A nanobody against ferredoxin, swap by swap

The target, ferredoxin: MVKVTIDRPGCISCESCWTLCPDVFEQNPEDEFSEIMEQYRVNDNPAEGEVPEDLADCVWEAADSCPVTVIIVED

The starting nanobody: QVQLQESGGGLVQAGGSLRLSCAKSGRRITVIAMGWFRQAPGKEREFVAAIERAYDATNYADSVKGRFTILRDKGMNTAYLQMNSLEPEDTAVYYCAAILGLEPDRDRFSFWGQGTQVTVSS

Structure prediction before any mutation:
Amino acid sequence: MVKVTIDRPGCISCESCWTLCPDVFEQNPEDEFSEIMEQYRVNDNPAEGEVPEDLADCVWEAADSCPVTVIIVED
Amino acid sequence: QVQLQESGGGLVQAGGSLRLSCAKSGRRITVIAMGWFRQAPGKEREFVAAIERAYDATNYADSVKGRFTILRDKGMNTAYLQMNSLEPEDTAVYYCAAILGLEPDRDRFSFWGQGTQVTVSS
């Protein structure tokens, strides 16, 4: 499992994360910030998730491409 | 564990150039910033340069501006310090440092390398 955290208020809605890794990230339609897909959330928190290893590569690519570094990943 | 390892130090004549590398190894975690510090004999360690992942924001000590450039790879697992127009006063042990995403205080470098010697002869 890979841990993912999003500092959602710092998100600038650049579209990179949900374009690169749509299975894990989506845009919240009300605040326009990046959020973690419901199925991967920890404690129903849109800012925290645990993701299976087969999605780890796209999660890392999303984090590495975020221009404001609001996505933190750890293995 | 996370480890930082510097390389690229050595002896160079004044006016010369060196490029230092710092490689992060161990547990994979998002890096917030990487930086370089240096310590000359008998002096306190001083800031040299840093690069933040966000927007690749860079900061330099006044003494190295225009001569040194900090760079990084795409994943920020390696940082580089390109040192041009070296002067004898640049002689020091150069340390790599990092801020990782787990740190509660993201304004402080908490992970440090062992250092690499740079010697600039006149």

The site comprised the target's helical residues W60, E61 and A63 to S65, a strand from I71 to E74, and loop residues I12, P67 to T69 and D75. The binder's CDR1 ran along the strand: R27 formed a salt bridge with E74, R28 lay against W60 and D75, I29 against E74, and T30 against I72. In CDR2, R53 paired with the target's D64, while A54 and Y55 covered the P67 to T69 loop. From CDR3, L102 leaned on the target's E74.

Numbering is sequential along each chain rather than by an antibody scheme. The structures and binding outcomes are all predictions, with no measured affinities behind them. Every swap was made in the binder, starting from the best design so far, which I call the parent sequence.

With A57R+E103D, the binder was predicted to hold the target about as tightly as the parent sequence. Neither position, in CDR2 and CDR3 respectively, had a steady contact with the target before or after, so the added charge and the shortened acid had no obvious partner to affect.

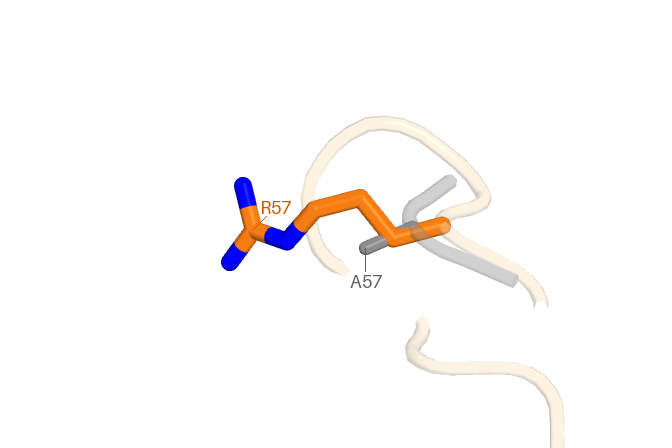
A57R, with no target residue near enough to draw; close-ups show the old side chain in gray, the new one in orange and target residues in blue. Each close-up shows one of several predicted models, with close polar atoms joined by dashes; only those that persist from model to model count as bonds in the text.

L102N was thought to leave the binder better able to bind. The leucine had only rested against the target's E74, whereas the asparagine hydrogen-bonded to it. An amide is probably a better neighbor for a carboxylate than a hydrocarbon is. This design became the parent sequence.

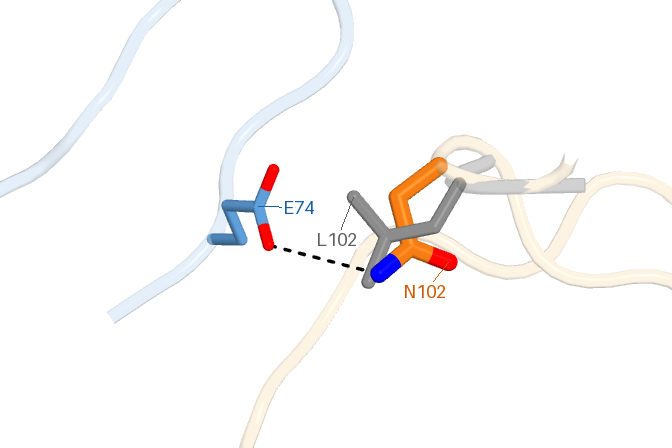
L102N beside the target's E74.

The R106K design's predicted binding roughly paralleled that of the parent sequence. The CDR3 arginine had lain against the target's I72, and the lysine made no steady contact, which suggested that this touch was worth little. Arginine stayed.

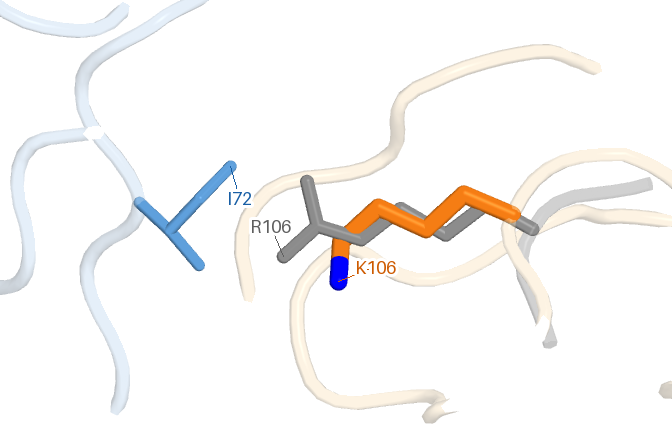
R106K with the target's I72.

I'd call R28F a heavy loser for predicted binding. The arginine had rested on the target's W60 while its backbone hydrogen-bonded to that of D75. With phenylalanine, the binder could not be placed reliably at all. A ring might seem a natural partner for tryptophan, but it lacks the flexibility and positive charge that presumably suited this acidic neighborhood.

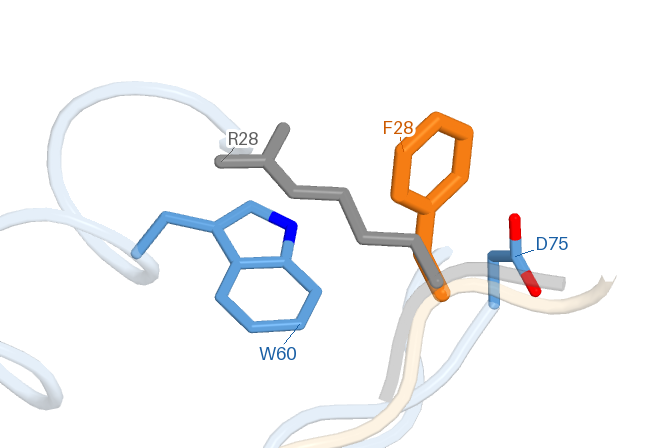
R28F with the target's W60 and D75.

With T30I, the binder was predicted to bind far more loosely. Besides touching the target's I72, the threonine had hydrogen-bonded to the backbone of V73 through both its own backbone and its hydroxyl. Isoleucine keeps the branched shape but adds bulk and gives up the hydroxyl, and either could explain why no convincing complex emerged.

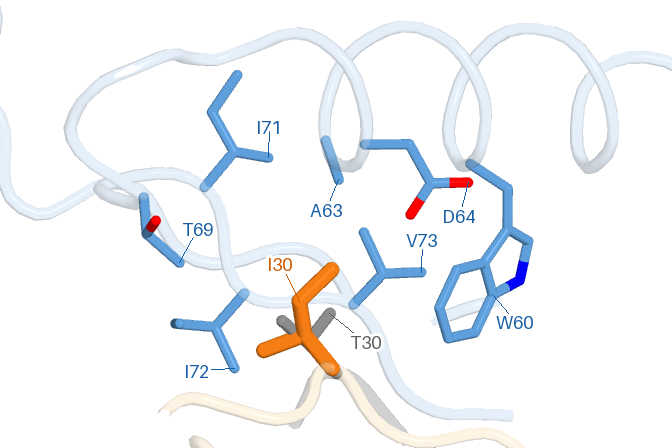
T30I among target residues including W60, I72 and V73.

T30W+R106I was expected to leave the binder much less able to bind. Both old side chains had touched the target's I72, and the new design had no trustworthy binding position. I suspected the large indole where threonine had fitted against the strand, but the pair could not be separated.

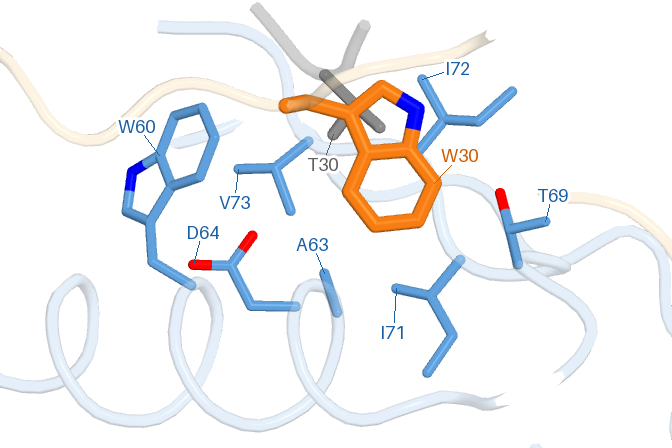
T30W among target residues including W60, I72 and V73.

The A54I design's modelled binding underperformed the parent sequence. The alanine had nestled against the target's V68, with its backbone hydrogen-bonded to T69. Isoleucine still touched V68, but the hydrogen bond disappeared, perhaps because the bigger side chain held CDR2 away from the target loop.

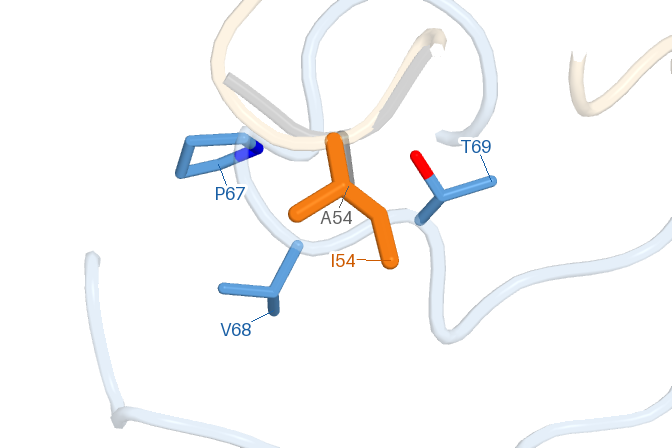
A54I against the target's P67, V68 and T69.

I'd call R53S a big winner for predicted binding. The arginine had formed a salt bridge with the target's D64 and lain against T69. Serine gave up the bridge, stayed in contact with T69 and gained a hydrogen bond to it. A short polar side chain apparently suited this spot better than a long charged one, even on an acidic target. The swap joined L102N in the parent sequence.

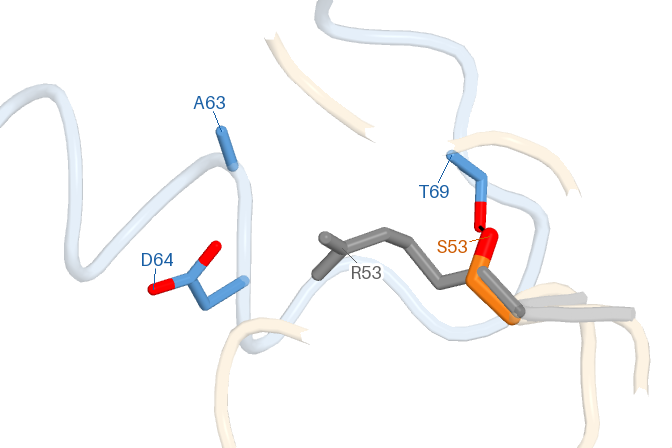
R53S with the target's A63, D64 and T69.

With T30S+G101L, predicted binding was far looser. The threonine had been bonded to the target's V73 backbone and the CDR3 glycine had just grazed I72; afterwards the binder found no dependable placement. Serine keeps a hydroxyl but loses a methyl, while leucine adds bulk where there had been no side chain. Either might have been responsible.

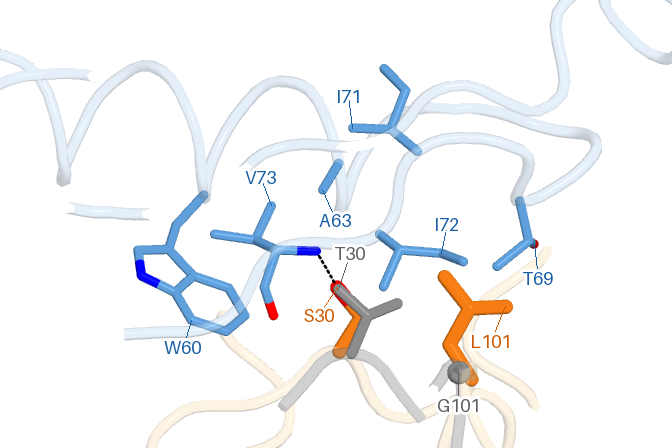
T30S+G101L with target residues including I71, I72 and V73.

A33G+S53R was thought to leave the binder much less able to bind. Position 33 had no steady target contact as either residue. The restored arginine regained its bridge to the target's D64 but lost serine's hydrogen bond to T69, and new touches from the binder's R28 on D75 and I32 on T69 did not compensate. The reversal fitted the earlier result at 53, though glycine may also have loosened CDR1.

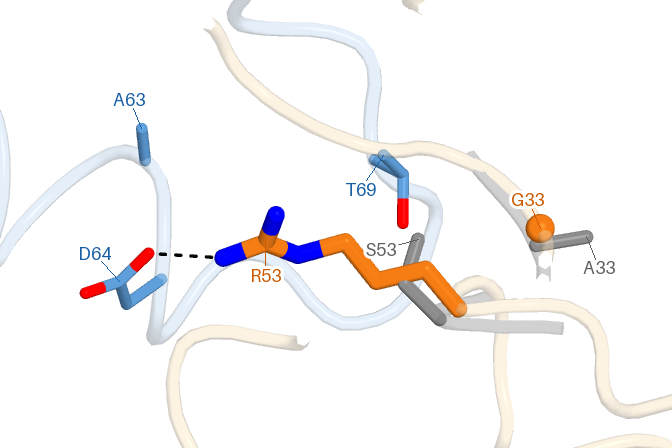
S53R+A33G with the target's A63, D64 and T69.

The R28I+S53L design's computed binding fell far short of the parent sequence. In that parent, the binder's R28 had reached the target's D64 with a salt bridge as well as contacting W60 and D75, and S53 had hydrogen-bonded to T69. Hydrocarbon side chains can supply neither the bridge nor serine's bond. No credible complex remained, and the blame could not be divided.

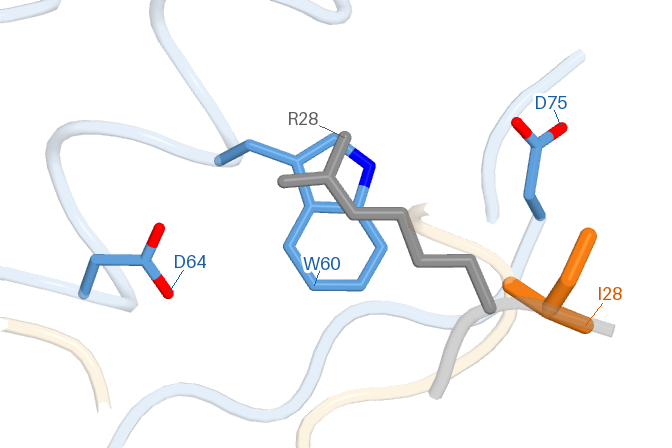
R28I with the target's W60, D64 and D75.

I'd call R27H+R106Y a winner for predicted binding. At 27, a salt bridge with the target's E74 gave way to a hydrogen bond and close contact with the same residue. At 106, tyrosine only brushed I72, where arginine had rested more fully. Elsewhere, the binder's framework K74 gained a salt bridge with the target's E61, its R28 settled against D75, and its N102 against E74. The interface seemed to have reseated slightly, though neither swap could be credited alone. Both entered the parent sequence.

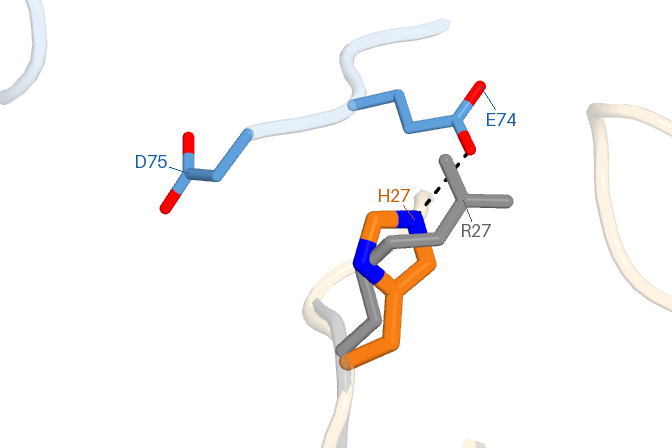
R27H with the target's E74 and D75.

With S53R alone, the binder was predicted to bind more loosely. Once more the hydrogen bond to the target's T69 was traded for a bridge to D64. The binder's R28 gained a salt bridge with D75, but its K74 lost the one with E61. This isolated the arginine as a liability, possibly because accommodating its length shifted the rest of the binder.

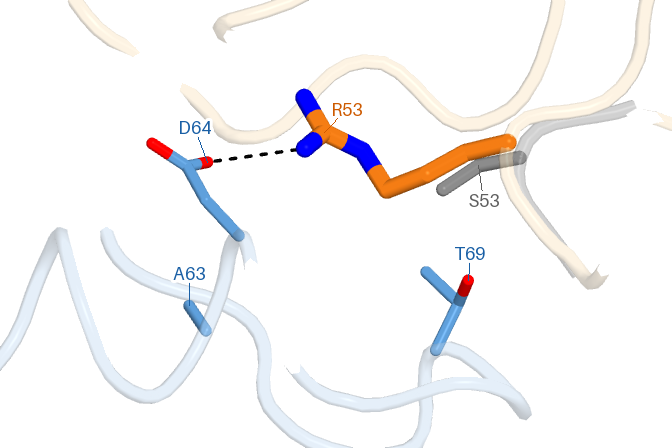
S53R with the target's A63, D64 and T69.

T58I was expected to leave the binder about as able to bind as before. This CDR2 position made no steady contact with the target as threonine or isoleucine, so the extra hydrophobic surface had no evident use. The parent sequence stood.

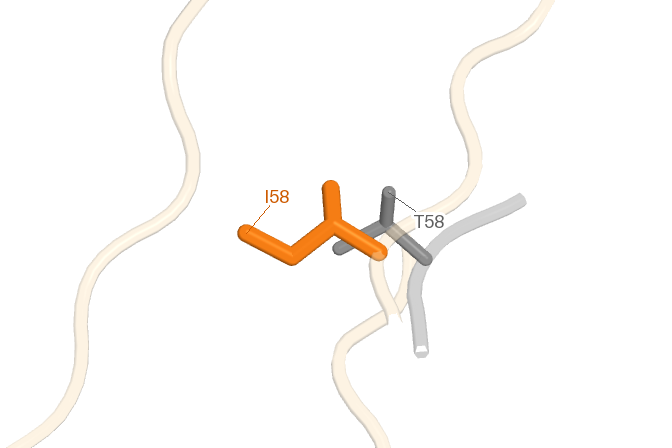
T58I, with no target residue close enough to show.

The I29R design's predicted binding lagged far behind the parent sequence. The isoleucine had lain against the target's E74, so arginine might have seemed a good match in charge, yet the complex could no longer be modelled with confidence. I would guess that the compact hydrophobic side chain helped hold CDR1 in shape against the strand.

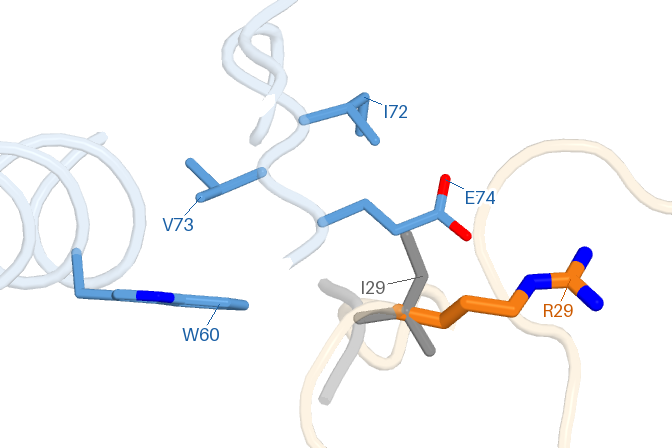
I29R, laid onto the earlier design's pose, with the target's W60, I72, V73 and E74.

I'd call R28Y+G101V a severe loser for predicted binding. The arginine had lain against the target's W60 and D75, and the glycine had skimmed I72. Both positions now carried very different side chains, a rigid ring and a branched hydrocarbon, and no reliable arrangement was found. This design alone could not say which mattered.

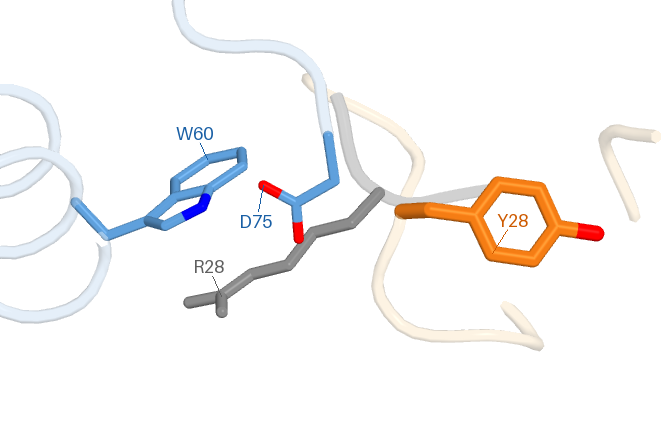
R28Y, laid onto the earlier design's pose, with the target's W60 and D75.

With R28Y by itself, predicted binding was also far looser, and the binder's position again uncertain. Tyrosine was therefore enough without G101V. Like phenylalanine and isoleucine, it lacks arginine's charge and flexible reach, which probably helped that residue lie along the target's W60 and D75 while the backbones paired.

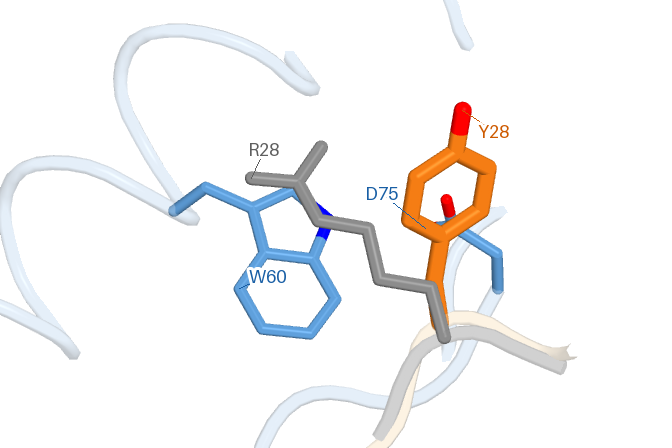
The lone R28Y swap, overlaid on the earlier design's pose, with the target's W60 and D75.

H27Y+A54L was thought to leave the binder far less able to bind. Tyrosine kept histidine's hydrogen bond and close contact with the target's E74. Leucine still touched V68 but lost the backbone bond to T69, just as isoleucine had, and the binder's N102 lost its hydrogen bond to E74. Bulk at 54 was a plausible culprit, although tyrosine may have disturbed the arrangement around E74.

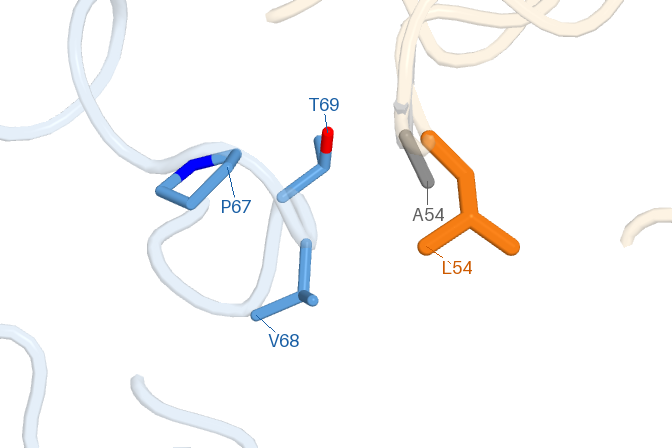
A54L against the target's P67, V68 and T69.

The T30Y design's modelled binding underperformed the parent sequence by a wide margin, with no convincing bound position. Tyrosine has a hydroxyl, but at the far end of a ring, where it could hardly replace threonine's bond to the target's V73 backbone. Taken together, the swaps here suggested a need for both small size and a hydroxyl near the main chain.

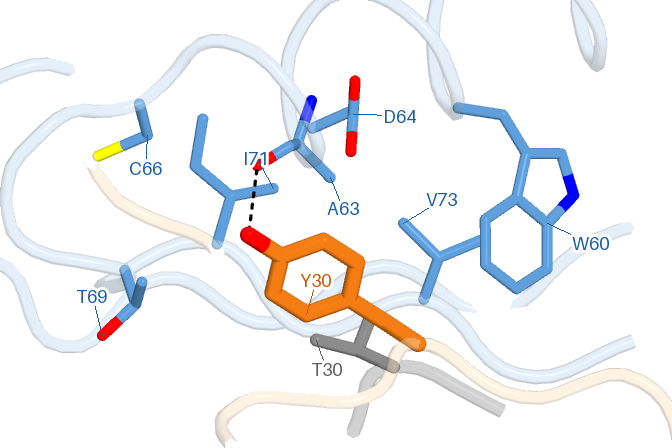
T30Y among target residues including W60, I71 and V73.

The best design overall carried R27H+R53S+L102N+R106Y. It was predicted to bind far better than the starting nanobody, and its interface was modelled with confidence.

Its sequence: QVQLQESGGGLVQAGGSLRLSCAKSGHRITVIAMGWFRQAPGKEREFVAAIESAYDATNYADSVKGRFTILRDKGMNTAYLQMNSLEPEDTAVYYCAAILGNEPDYDRFSFWGQGTQVTVSS

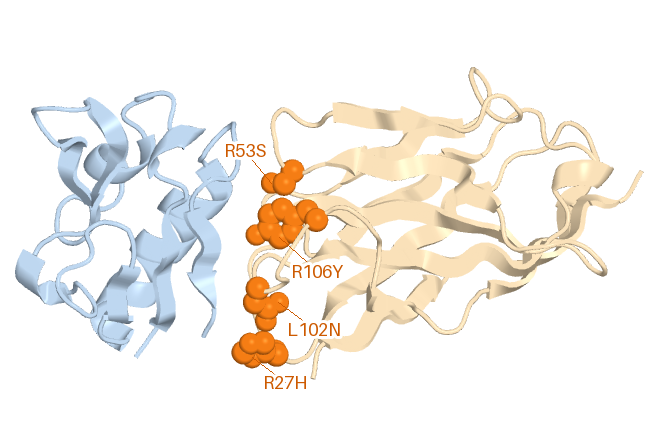
The whole final complex, with the target in pale blue, the binder in pale orange and the side chains that differ from the start as orange spheres.

For this target, the predictions favor a CDR1 whose backbone pairs with the target's V73 and D75, with arginine at 28 against W60, isoleucine at 29 and threonine at 30. Every design that altered one of those three lost its reliable placement. Around the target's E74, they favor hydrogen-bonding partners: asparagine at binder position 102, and histidine at 27, though that arrived only together with tyrosine at 106. Along the target's P67 to T69 loop, they favor small residues, serine at 53 and alanine at 54, next to the binder's Y55, which was never varied. The binder's framework K74 adds a modelled bridge to the target's E61.

The predictions argue against aromatic rings at 28, bulk at 30 or 54, and arginine at 29 or 53, however tempting the nearby acids look. Glycine is the cautious choice at 101, since its replacements were never tested alone, while the swaps tried at 57, 58 and 103 made little difference. Above all, they favor side chains that fit closely and preserve the hydrogen bonds to the target's T69, V73 and E74.